Reshaping a minibinder against an anti-sigma factor antagonist

The target is an anti-sigma factor antagonist, or possibly one domain of it, from an unclassified Candidatus Omnitrophota bacterium. Its site is a largely helical surface with adjoining loops, mixing hydrophobic and charged side chains.

Target sequence: MKAREGKVNIKIEKINDNVIVKLEGELNMNYSNMLRETFKKILKDGNIKVLIDFEKVGFIDSSGIATLLEMFQNLEKVGGRMRLCHVNKRNIGVFEITKVHKLFGIFENREDALKGL

Starting binder, 70 residues: SRRLREFIETLRIELAPVLFSPAEREPDGAIRQRARHQGKDREMRVDGDRITFYVDGREQKSFDINELRQ

The two are predicted to dock like this:
Amino acid sequence: MKAREGKVNIKIEKINDNVIVKLEGELNMNYSNMLRETFKKILKDGNIKVLIDFEKVGFIDSSGIATLLEMFQNLEKVGGRMRLCHVNKRNIGVFEITKVHKLFGIFENREDALKGL
Amino acid sequence: SRRLREFIETLRIELAPVLFSPAEREPDGAIRQRARHQGKDREMRVDGDRITFYVDGREQKSFDINELRQ
Repeated sequence: MKAREGKVNIKIEKINDNVIVKLEGELNMNYSNMLRETFKKILKDGNIKVLIDFEKVGFIDSSGIATLLEMFQNLEKVGGRMRLCHVNKRNIGVFEITKVHKLFGIFENREDALKGL
Repeated sequence: SRRLREFIETLRIELAPVLFSPAEREPDGAIRQRARHQGKDREMRVDGDRITFYVDGREQKSFDINELRQ
């Protein structure tokens, strides 16, 4: 049986000029590679306003955080912006300990995250 | 910024073993996380907005989070 823990889905929506990346599962090393490839495609297509939706993310490790930071840096280079929403209490601690929450705009819900994106 | 890229690389390579270790509060208010990984004692120390990484007690990298957007 292929293990479903650690398996993830990445769903892409576009609302106006905003790309919404909905993540499902655990953001571990294997997922981070898949996410990096998705980010490359988003950038290649010229998108510069990105929201990452964590509603169905149960766990994130340092590789996931680093991948998000790489996208943040790439977006800054082109005048873009990245925001996060629906980061649960369990996962918010990892952002806070490393202080990376000061780099990301982290919002409670999708609606607030899209305001002024 | 080049500092942000360096931080990302450090986080990916050096901080991964310690990020999920129990956080310890120092008497001066700093936060410390420690793990033994690949035969080395690794430590991350967060003091205000400064994050410092050590290997076997020797400082390797230090970052001020407010300067990473420069």

All structures and binding outcomes here are computed estimates, and none has been measured. Initially, the binder's first helix lies against the target's Ala66, Leu69, Phe72 and Gln73, while its strands and loops reach the target's Ile97 to Leu103. Each mutant is compared with the working design, the best so far, and swapped residues always belong to the binder.

The first mutant has lysine in place of Arg12, isoleucine in place of Leu19, asparagine in place of Phe20 and leucine in place of Ile65. It is predicted to grip about as tightly as the starting design, which stays. Lys12 preserves the salt bridge to the target's Glu70 and avoids the like-charged Arg36. The loop residues lose the target's Thr98, Phe59 and Leu103 but gain Val94, so gains and losses may cancel.

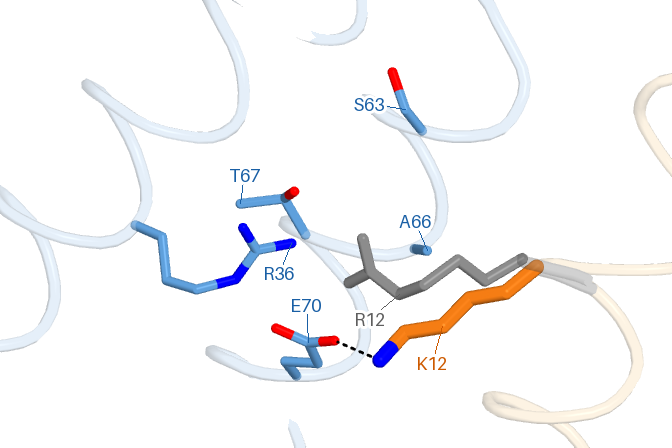
Lysine in place of Arg12 near the target's Arg36, Ala66 and Glu70, with the old side chain gray, the new one orange and target residues blue. Here and below, any dashes link polar atoms that lie close in one sampled model; some don't hold up in repeat predictions, and the text doesn't count them.

With asparagine in place of Ala16, predicted binding improves greatly. Alanine, in the loop after the first helix, only grazes the target's Ser62. Asparagine packs against the target's Asp61 and Ser62 and hydrogen-bonds to the serine's side chain and backbone. Its short amide apparently suits this polar spot, and this becomes the working design.

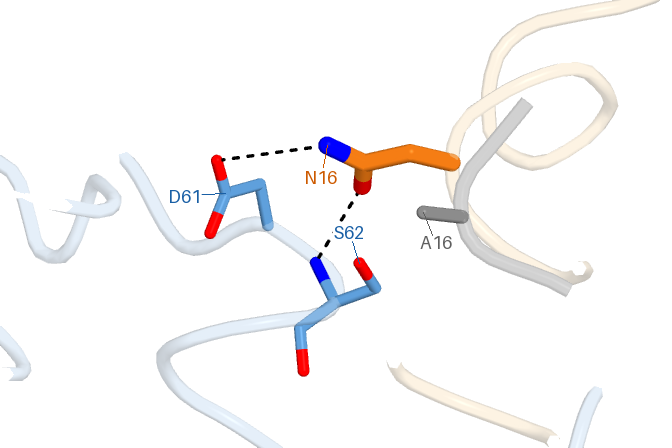
Asparagine in place of Ala16, with the target's Asp61 and Ser62.

Leucine in place of both Ser1 and Ile65 leaves a far weaker predicted binder. In the working design, Ser1 makes a backbone hydrogen bond with the target's Gln73, and Ile65 rests on the target's Lys99 and Leu103. The mutant has no reliable modelled placement, so neither swap can be singled out.

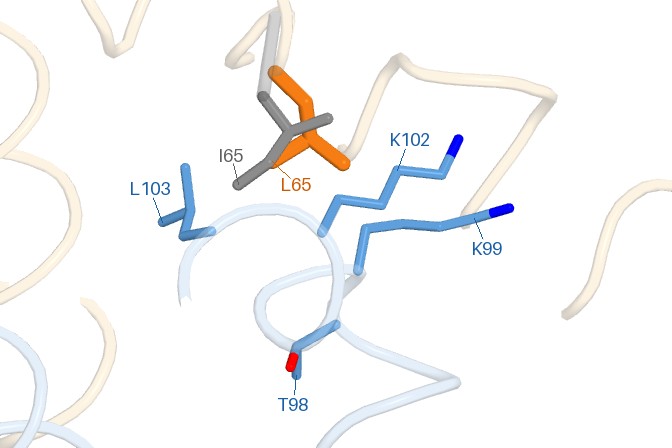
Leucine in place of the binder's Ile65, with the target's Thr98, Lys99, Lys102 and Leu103.

Carrying tyrosine in place of Leu15 and glutamine in place of Ile51, the binder is probably much weaker. Helical Leu15 sits against the target's Ser62 and Thr98, whereas tyrosine finds no lasting partner. On the fourth strand, Gln51 keeps the target's Lys99 but loses Thr98. Both swaps add polarity where hydrocarbon had packed, which may explain the loss.

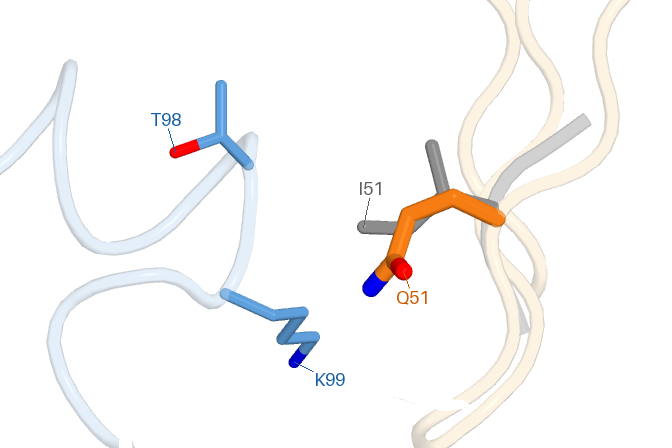
Glutamine in place of Ile51, with the target's Thr98 and Lys99.

For valine in place of Arg5, tyrosine in place of both Phe7 and Arg12, and glutamate in place of Gln33, we'd expect far weaker binding. No dependable complex emerges. The swaps remove a like charge near the target's Lys77, but also sacrifice the Glu70 salt bridge and add a hydroxyl to the ring that meets the target's Leu69 and Val100. Their separate effects are unknown.

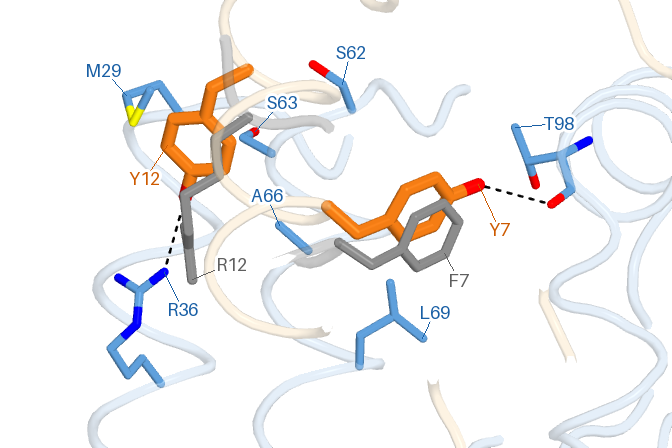
Tyrosines in place of Arg12 and Phe7, with target residues including Arg36, Ala66 and Leu69.

If the binder takes tyrosine in place of Ile51, its engagement will likely be severely impaired. Isoleucine nestles against the target's Thr98 and Lys99, and this swap alone leaves the binding pose uncertain. The ring may be too bulky for the space.

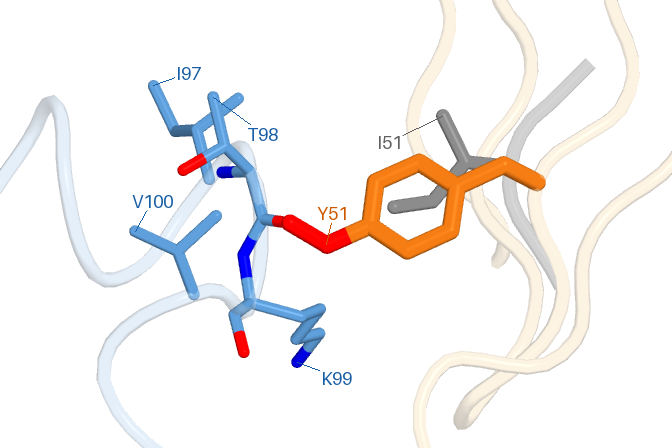
Tyrosine in place of Ile51, with the target's Ile97, Thr98, Lys99 and Val100.

With isoleucine in place of Leu11 and valine in place of Ile31, the binder is predicted to grip more tightly. Leu11 only brushes the target, while isoleucine, branching nearer the helix backbone, packs against the target's Ile65 and Ala66. Val31, on the second strand, retains the target's Ile97. The contacts point to position 11, though the swaps are not separated, and both enter the working design.

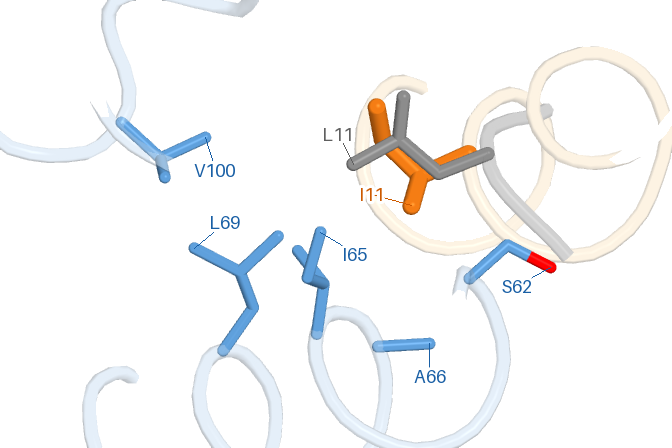
Isoleucine in place of Leu11, with target residues including Ile65, Ala66 and Leu69.

With alanine in place of Ser21, predicted binding is essentially unchanged. Neither side chain at this loop position keeps contact with the target, and the working design stands.

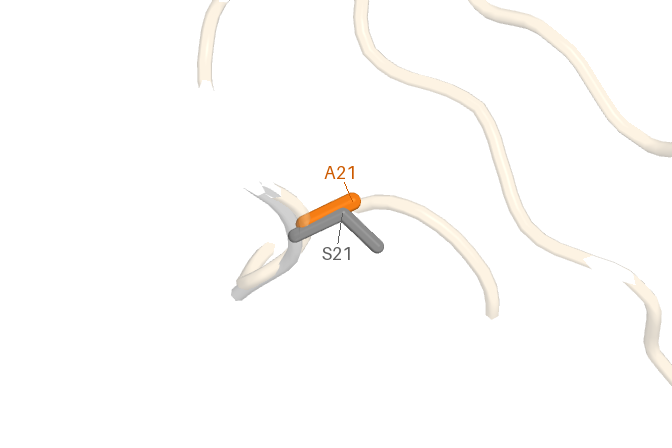
Alanine in place of Ser21, with no target residue close enough to draw.

Glutamine in place of Arg5, histidine in place of both Ile11 and Val46, and asparagine in place of Leu15 leave a much weaker predicted binder. It has no trustworthy pose. Arg5 hardly touches the target, but Ile11, Leu15 and Val46 pack against its Ile65, Thr98 and Lys99, respectively. Making them all polar plausibly strips away too much hydrophobic contact.

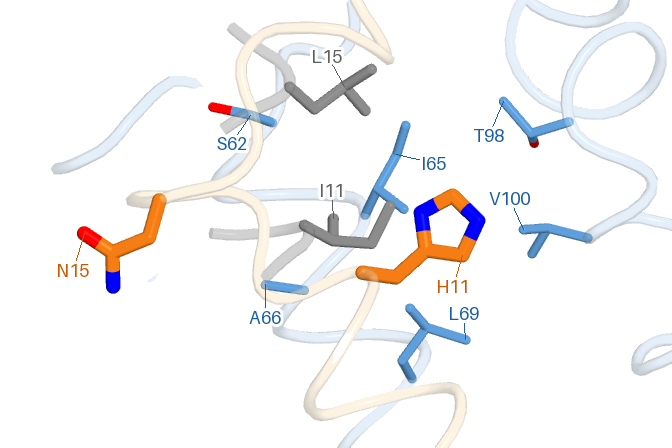
Histidine in place of Ile11 and asparagine in place of Leu15, with target residues including Ser62, Ile65, Ala66 and Thr98.

Carrying alanine in place of Ser21 and glutamate in place of Gly48, the binder is probably little different. Position 21 stays clear of the target. In its loop, Glu48 merely skims the target's Lys99, as glycine does, and forms no salt bridge. Neither swap is kept.

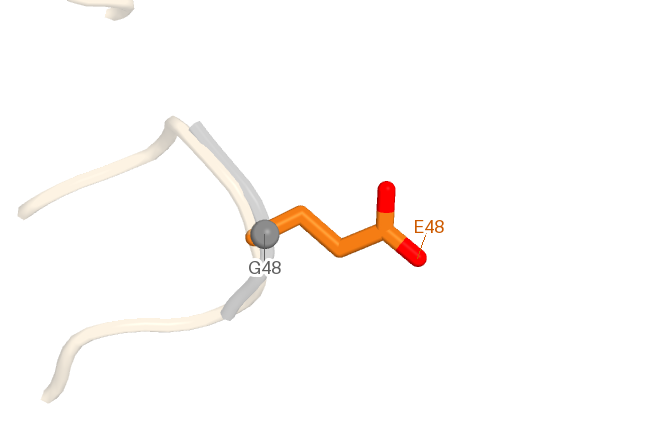
Glutamate in place of Gly48, with no target residue near enough to show.

For threonine in place of Leu15, we'd expect much weaker binding. Threonine loses leucine's packing against the target's Ser62 and Thr98. This lone swap suggests that leucine's reach and nonpolar shape matter here, consistent with the tyrosine and asparagine mutants.

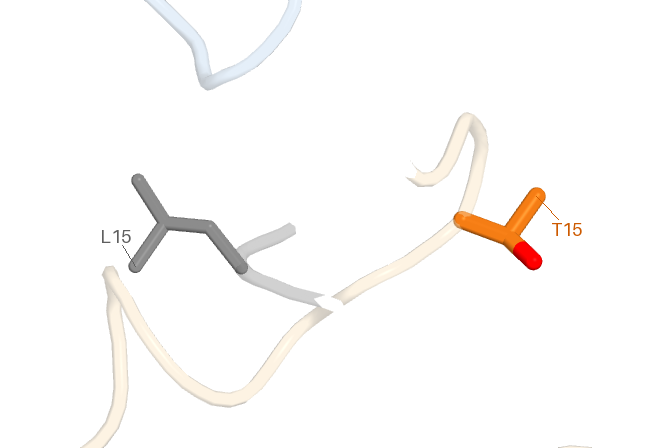
Threonine in place of Leu15, with the old binder laid onto the new pose and no target residue close enough to draw.

If the binder takes glutamate in place of Gly48 and valine in place of Arg58, its engagement will likely be preserved. Glu48 again only grazes the target's Lys99, and position 58, on the fifth strand, has no steady partner either way. The working design stays.

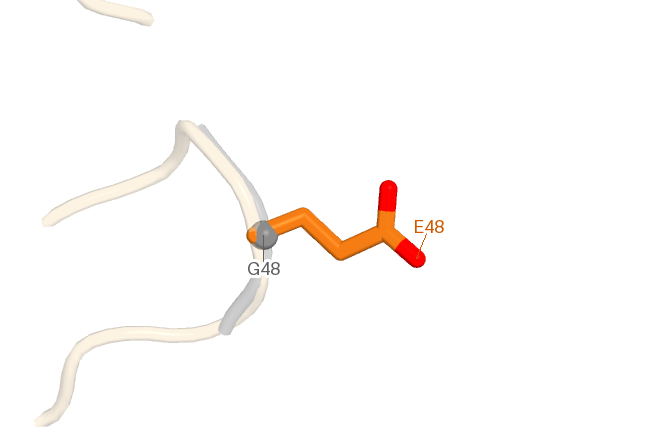
Glutamate in place of Gly48, with no target residue within drawing range.

With only glutamate in place of Gly48, the predicted grip is about the same, and the swap is set aside. Contact with the target's Lys99 remains marginal, so an opposite charge nearby is apparently not enough.

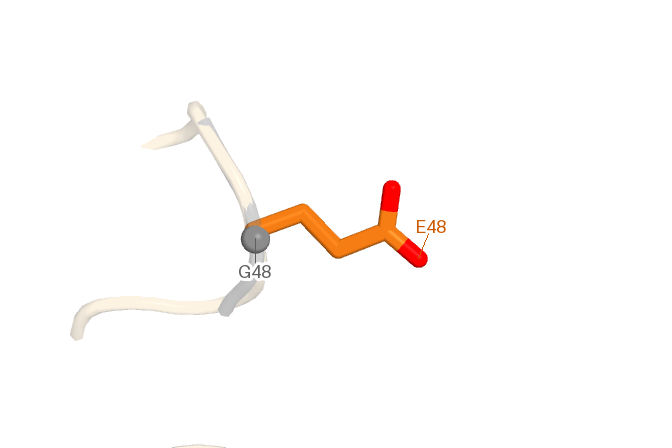
Glutamate in place of Gly48, shown without target residues because none is close enough.

With serine in place of Arg12, glutamate in place of Leu15, tyrosine in place of Leu68 and methionine in place of Gln70, predicted binding weakens sharply. Ser12 loses the salt bridge to the target's Glu70, Glu15 makes no steady contact, and neighboring Asn16 loses its hydrogen bonds. Near the binder's end, Tyr68 retains the target's Leu103 and Met70 drops a faint contact. The helix swaps are the likelier cause.

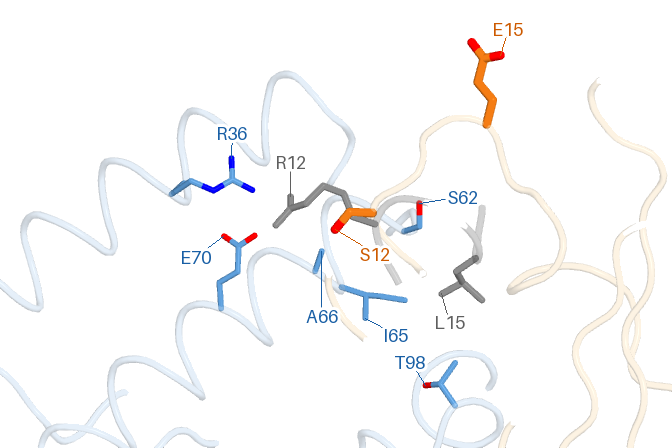
Serine in place of Arg12 and glutamate in place of Leu15, with target residues including Ser62, Ala66, Glu70 and Thr98.

Valine in place of Ile8, leucine in place of both Phe20 and Ile51, and lysine in place of Arg69 leave a far weaker predicted binder. Val8 keeps the target's Leu69 but loses Ala66, Glu70 and Gln73. Leu20 lets go of the target's Phe59 and Asp61, while Leu51 keeps isoleucine's partners. Lys69 loses arginine's salt bridge to the target's Glu76, packing on Phe72 and hydrogen bond to Leu103's backbone. Conservative swaps can seemingly add up to a large loss.

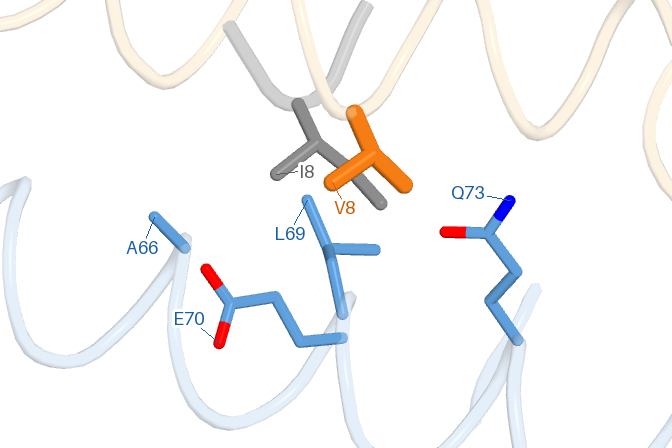
Valine in place of Ile8, with the target's Ala66, Leu69, Glu70 and Gln73.

Carrying tyrosine in place of Ile13, alanine in place of Ser21, leucine in place of Gln33 and glutamate in place of Gly48, the binder is probably stronger. On the second strand, Leu33 packs against the target's Ile97, which glutamine only brushes. Glu48 now makes a backbone hydrogen bond with the target's Lys99, while Tyr13 and Ala21 have no steady contact. Since Ala21 and Glu48 were neutral earlier, hydrophobic Leu33 is a plausible contributor, but it is never tested alone.

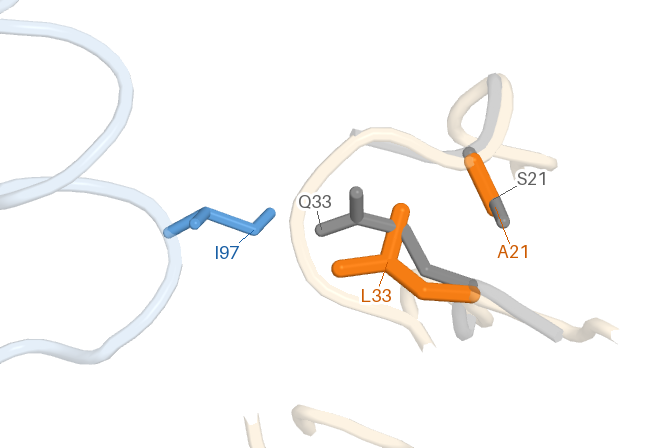
Leucine in place of Gln33 and alanine in place of Ser21, with the target's Ile97.

This mutant is the best overall, with a confidently modelled interface and much stronger predicted binding than the start. It carries Ile11, Tyr13, Asn16, Ala21, Val31, Leu33 and Glu48.

Final sequence: SRRLREFIETIRYELNPVLFAPAEREPDGAVRLRARHQGKDREMRVDEDRITFYVDGREQKSFDINELRQ

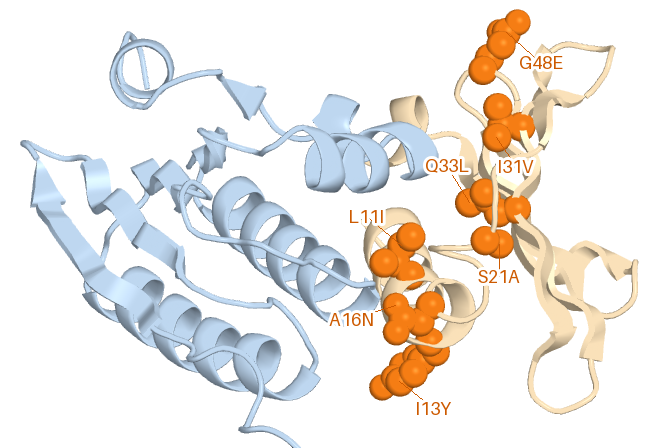
The final complex, with the target pale blue, the binder pale orange and side chains that differ from the start as orange spheres.

Against this target, the predictions favor a helix presenting hydrophobic side chains at binder positions 4, 7, 8, 11 and 15, with isoleucine at 8 and 11 and leucine at 15. Next comes asparagine at 16, hydrogen-bonding to the target's Ser62, the clearest single gain. On the strands, they favor aliphatic residues at 31 and 33 against the target's Ile97, and at 46 and 51 against its Lys99. The best model also pairs the binder's Arg12, Asp49 and Arg69 with the target's Glu70, Lys102 and Glu76, although these salt bridges are not tested individually. The predictions argue against polar replacements for Leu15, a bulky ring at 51 and trimming several well-packed side chains at once, while binder positions 21 and 58 appear to offer little.